# Mutating a minibinder against a Bacteroidales DUF1573 protein

The target is a DUF1573 domain-containing protein from Bacteroidales: MKRSLTIISALLLASVCAFAQKEFGSARFDNTVYDFGRVNTKDGAVRCSFSVTNIGDEPLNIFAVTTTCSCTNVVWTRKEIAPGEAGTIDVSYSNDEGPYPFDKALNVYLSCMDRPVILHVKGTAYTAKKKKCK

The starting minibinder has 67 residues: MSSDSSSEAREFARKMMQQIVDIAENRKGYPQIDKEQLEKFIRRLGKRVGLSREFYEEVIKRVMEAN

The site consists of target strands and their neighboring loops. The binder's strand pairs with the backbone of target V65 and T67, while its first two helices cover target F63, Y109 and the S111–D114 loop. Salt bridges join binder D34 to target R78 and binder R44 to target E80.

All structures and binding effects described here are computed, not measured. Each mutant is made from the best design so far, called the parent sequence, and compared with it. Mutations always refer to the binder.

## 1. R48Q

R48, in helix 2, only grazes target E58. With glutamine there, predicted binding is sharply reduced, and the mutation is dropped. The mutant cannot be placed reliably on the target. Losing a positive charge near a glutamate may matter, but so faint a contact does not explain so large an effect.

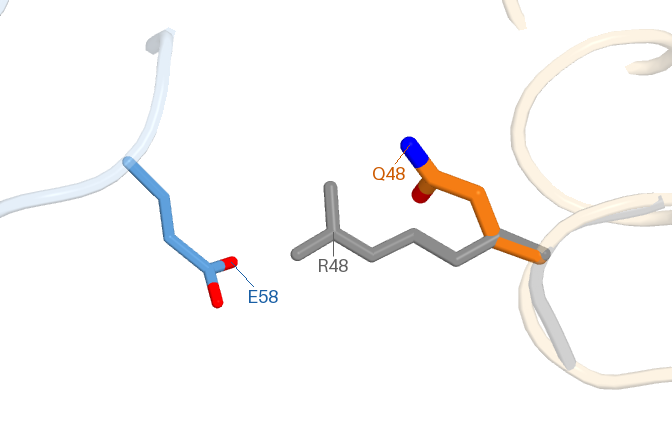
R48Q is overlaid on the parent's pose near target E58, with the old side chain gray, the new one orange and the target blue. Dashes in these pictures mark polar contacts in a single prediction; only those that persist from model to model count as bonds in the text.

## 2. P31A

P31 sits in the binder's strand, in light contact with target V65 and T66. Alanine is predicted to be tolerated but brings no gain, so the parent sequence stays. A31 brushes the same residues, suggesting that the proline ring adds little to the interface.

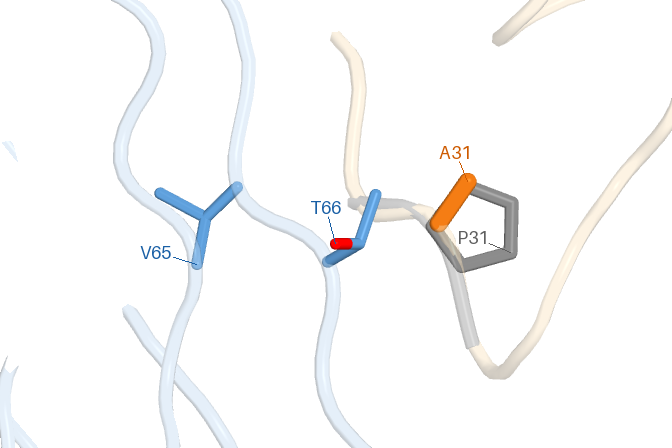
P31A is shown beside target V65 and T66.

## 3. M16Q+L38I+F55Y

M16 in helix 1 rests against target F63 and S111, L38 in helix 2 also meets F63, and F55 in helix 3 has no consistent target contact. Computed binding goes down steeply, and none of the three is carried forward from this mutant.

Q16 hydrogen-bonds to the target S111 backbone, I38 hardly reaches target F63, and Y55 stays off the interface. Binder Q19 also loses its bond to target D114, and binder F41 its contact with target N61. Thinner coverage of F63 is a plausible cause, but no single mutation can be blamed.

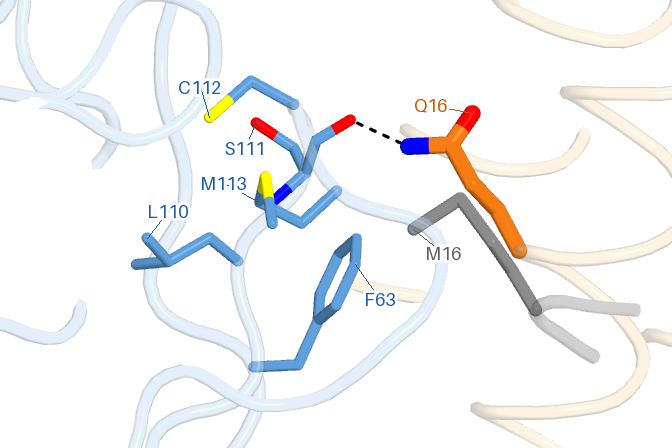
M16Q is shown with target F63 and L110–M113.

## 4. I20F

I20, in helix 1, lies against target F63. Phenylalanine improves predicted binding, and I20F joins the parent sequence.

F20 keeps the same partner, perhaps with a better fit between two aromatic rings. Its neighbors adjust: binder M16 leaves target F63 for M113 and D114, and binder Q19 reaches target R115. Binder Q32 gives up a hydrogen bond to target T72 and packing against V74.

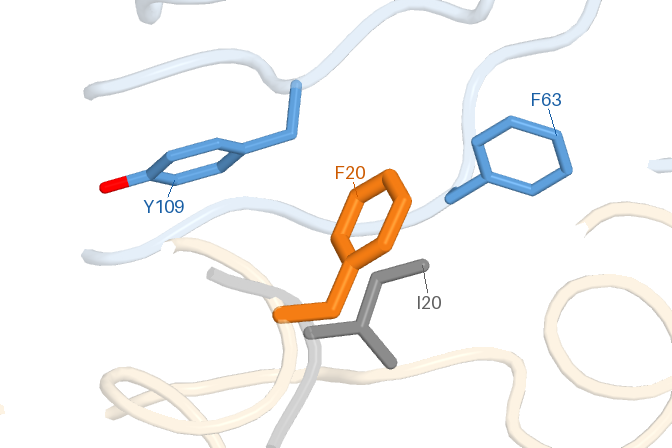
I20F is shown with target F63 and Y109.

## 5. Q32P+D34L+F41L

In the strand, Q32 pairs with the backbone of target V65 and touches W76, while D34 pairs with target F63 and forms the salt bridge to R78. F41, in helix 2, covers target F63 and S111. The combination is predicted to be severely damaging and is discarded.

No dependable bound structure emerges. Proline lacks the backbone NH used in strand pairing, and leucine cannot form a salt bridge, so disrupted strand contacts are a reasonable suspect. The three effects cannot be separated here.

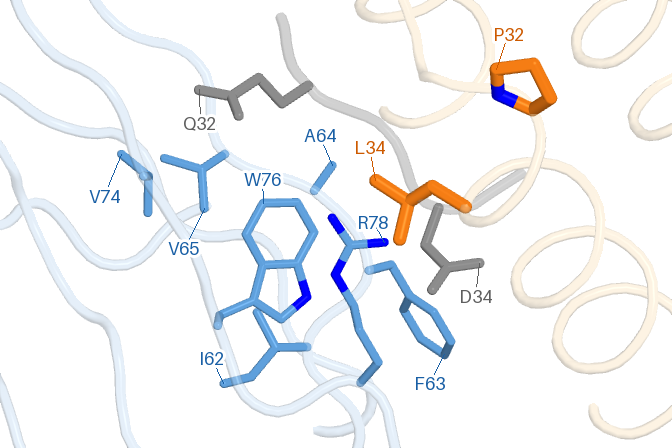
Q32P and D34L are overlaid on the parent's pose beside target I62–V65, V74, W76 and R78.

## 6. M16Q

M16 now lies along the target loop at S111, M113 and D114. Predicted affinity is higher with glutamine, and the mutation is kept.

Q16 still fits against target M113 and D114, and adds hydrogen bonds to the backbone of S111 and M113. An amide probably suits this exposed backbone better than methionine does. The loss in mutant 3 may therefore have come from the other mutations, or Q16 may need F20 nearby.

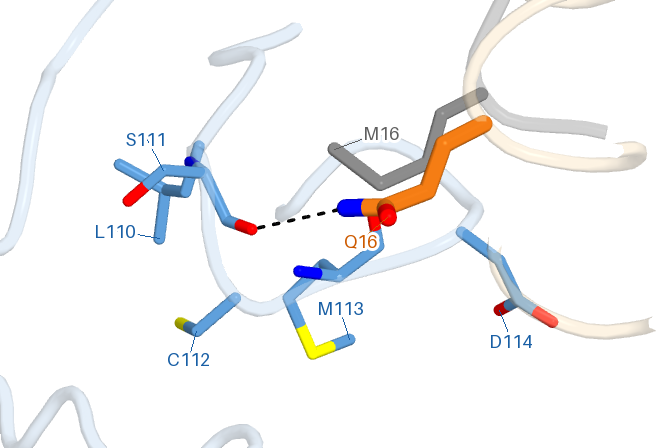
M16Q is shown against target L110–D114.

## 7. Q19T

Q19, in helix 1, contacts target Y109 and R115 and hydrogen-bonds to the R115 backbone. Predicted binding is essentially unchanged, and the parent sequence retains Q19. T19 still meets target Y109 and bonds to the D114 backbone instead, so one polar contact seems to substitute for another.

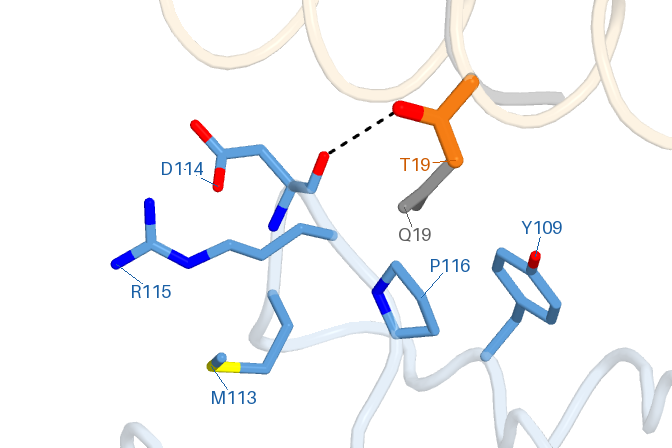
Q19T is shown with target Y109 and M113–P116.

## 8. L38Q

L38 is one of the nonpolar side chains surrounding target F63. Computed binding falls a long way with glutamine, so leucine stays. The mutant has no reliable binding mode to inspect. A likely explanation is that an amide is costly to bury beside a phenyl ring, which offers no good hydrogen-bond partner.

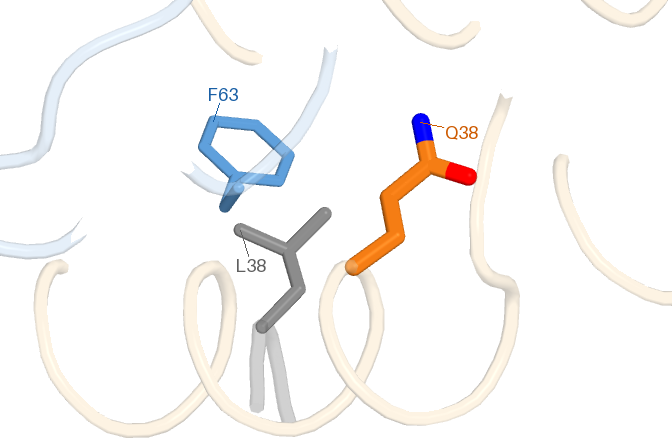
L38Q is shown next to target F63.

## 9. F12I

F12, in helix 1, spreads over target C112, M113 and D114. Isoleucine is predicted to be highly damaging and is not adopted. I12 makes no lasting target contact, and binder Q16 loses its packing against target D114. The shorter, branched side chain apparently cannot reach the loop as the ring does.

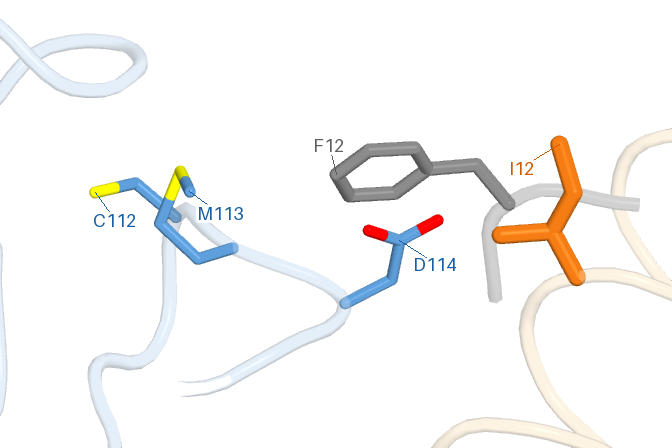
F12I is shown with target C112, M113 and D114.

## 10. K15R

K15, in helix 1, only just reaches target D114. Computed binding goes up with arginine, and K15R enters the parent sequence. R15 forms a salt bridge with that aspartate, probably because its longer reach and broad guanidinium group engage the carboxylate more easily. The charge is the same, which points to geometry.

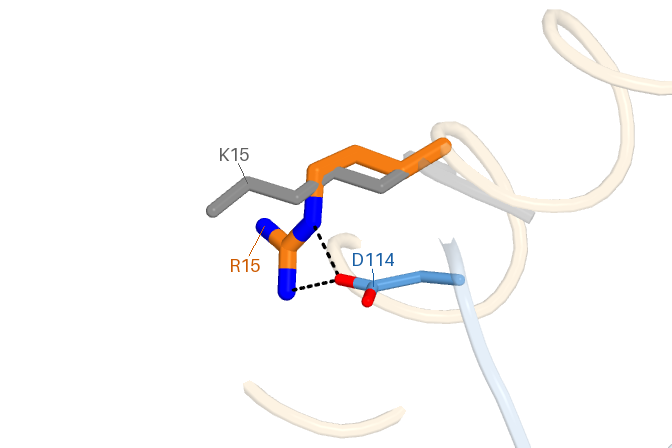
K15R is shown beside target D114.

## 11. F12A

In the current parent sequence, F12 rests on target M113 and D114. Predicted affinity is much lower with alanine, and F12 is retained.

A12 has no stable contact with the target. Binder Q16 also loses its packing against target M113, as does binder Q19 against target R115. Together with F12I, this suggests that the ring helps seat this stretch of helix on the loop.

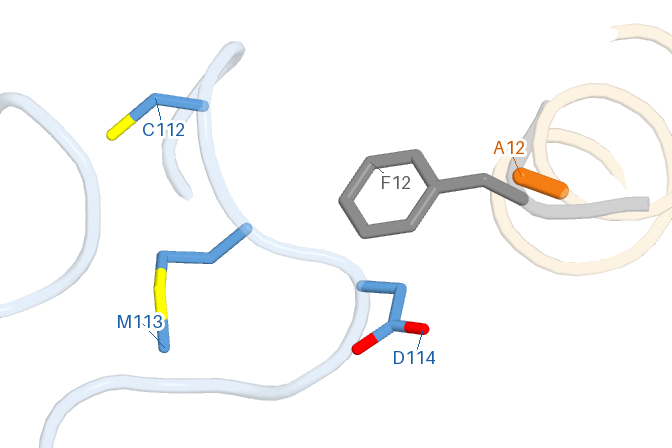
F12A is shown with target C112, M113 and D114.

## 12. F41L

F41 presses against target F63 and S111. With leucine as the only change, predicted binding is greatly reduced, and the parent sequence stands.

L41 touches both residues still, although binder D34 loses its packing against target R78. The contacts hardly account for the size of the drop; a broad, flat ring may fill this space better. F41L could thus have contributed to the loss in mutant 5.

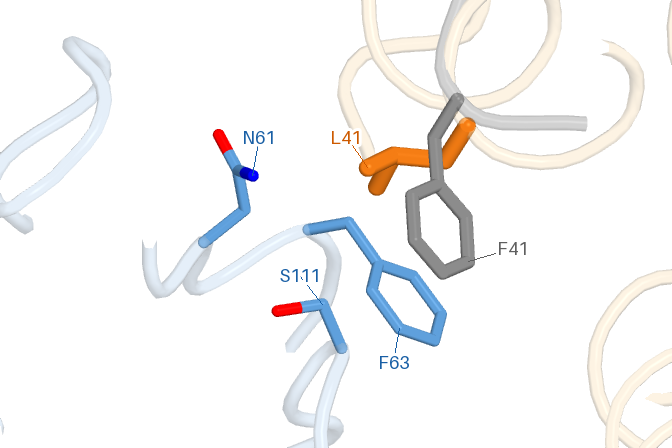
F41L is shown with target N61, F63 and S111.

## 13. P31A

P31 still skims target V65 and T66, now in a parent sequence carrying K15R+M16Q+I20F. Predicted binding is again about unchanged, and this mutant is set aside. A31 makes the same marginal contacts, and binder Y30 loses packing against target T67 at no evident cost.

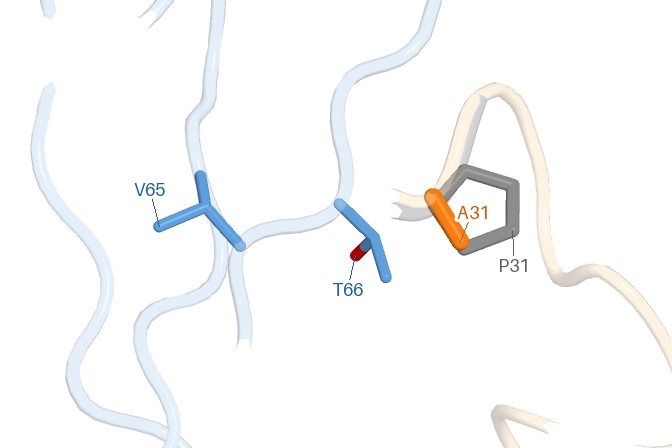
P31A is shown near target V65 and T66.

## 14. N26G+P31A+Q37A

N26 lies in a loop with no regular target contact, P31 lightly touches target V65 and T66, and Q37 in helix 2 leans on target F63. The set is predicted to be advantageous, and all three mutations are carried forward.

The mutated positions keep much the same contacts. Elsewhere, binder I23 gains packing against target A64 and T66, and the binder K28 backbone bonds to T66, while binder Q19 loses its hydrogen bond to target R115. Glycine may let the loop settle closer, and alanine may favor the helix. P31A was neutral alone, but the credit cannot be assigned to any one mutation.

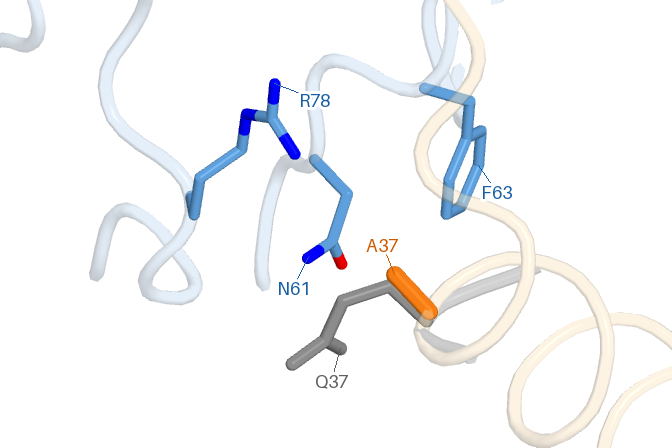
Q37A is shown with target N61, F63 and R78.

## 15. F20W

F20 sits against the ring of target F63. Tryptophan is predicted to be tolerated without any advantage, so F20 remains. W20 contacts the same residue, which suggests there is room for a larger aromatic group but little for the extra surface to gain.

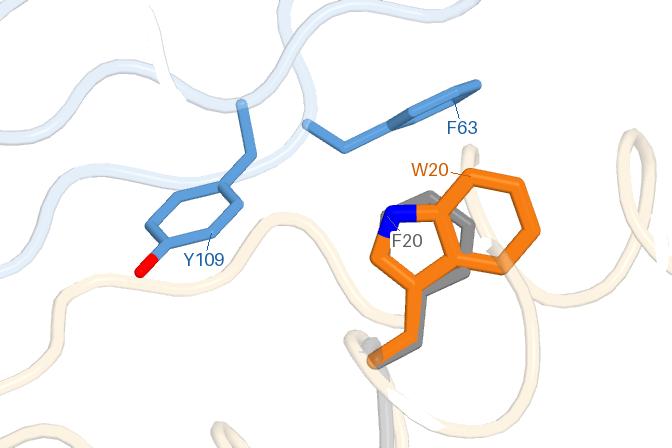
F20W is shown with target F63 and Y109.

## 16. I23Y

I23, in helix 1, nestles among target A64, T66 and Y109. Computed binding goes down markedly, and the mutation is rejected.

Of those partners, Y23 keeps only T66. Binder R15 loses its salt bridge, binder F12 its contact with target M113, and binder Q16 its bond to target S111. New contacts from binder Q16, F20 and D34 to target D114, Y109 and F63, respectively, do not compensate. Tyrosine is probably too bulky here and displaces helix 1.

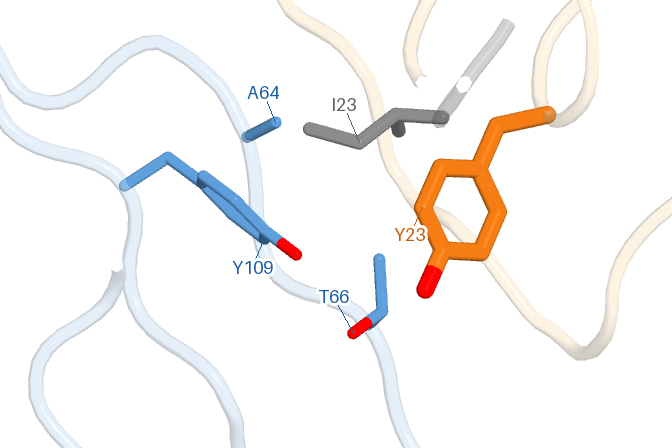
I23Y is shown among target A64, T66 and Y109.

## 17. L38V

L38 continues to lie against target F63. Predicted affinity is about the same with valine, and the parent sequence keeps leucine.

V38 preserves that contact, although the links from binder Q19, I23 and K28 to target R115, A64 and T66, respectively, are lost. Set beside L38Q, this suggests that nonpolar character matters more than exact size. It also cautions against blaming mutant 3 on the branching of isoleucine, which valine shares.

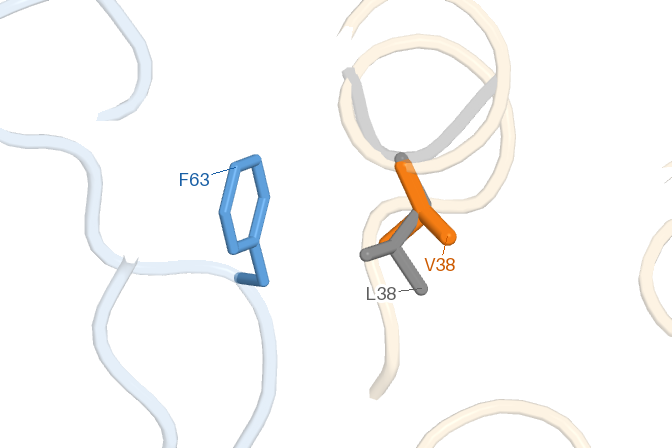
L38V is shown next to target F63.

## The resulting design

The best design overall is mutant 14: MSSDSSSEAREFARRQMQQFVDIAEGRKGYAQIDKEALEKFIRRLGKRVGLSREFYEEVIKRVMEAN

It carries K15R+M16Q+I20F+N26G+P31A+Q37A. Its predicted binding is greatly improved over the starting design, and its interface is modelled with confidence.

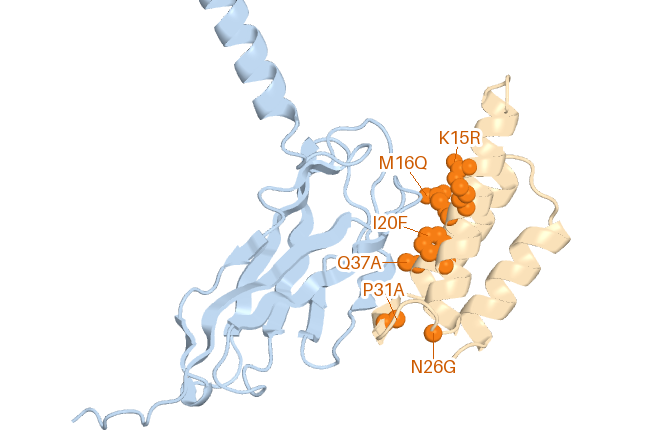
The final complex is shown with the target pale blue, the binder pale orange and the side chains that differ from the start as orange spheres.

## What this target wants from a binder

The predictions favor a nonpolar cluster around target F63. That means an aromatic ring at binder position 20, either phenylalanine or tryptophan, along with leucine or valine at 38 and phenylalanine at 41. Alanine suffices at 37. Nearby, binder I23 suits the space among target A64, T66 and Y109.

Along the target's S111–R115 loop, they favor a mixed face on helix 1: phenylalanine at 12 for packing, arginine at 15 to pair with target D114, and glutamine at 16 to hydrogen-bond to the loop backbone. Binder position 19 accepts glutamine or threonine.

The modelled interface also retains strand pairing from binder Y30, Q32 and D34 to target T67, V65 and F63, plus salt bridges from binder D34 and R44 to target R78 and E80. None of these binder residues was mutated alone, so their individual importance is uncertain. Binder position 31 takes proline or alanine.

The changes to avoid, by these predictions, are swapping the rings at 12 or 41 for smaller aliphatic groups, putting a polar amide at 38, and crowding 23 with a bulky ring. Proline at 32 and loss of the acid at 34 are suspect, though tested only in combination. Binder R48 is also best kept, even though its contacts do not reveal why.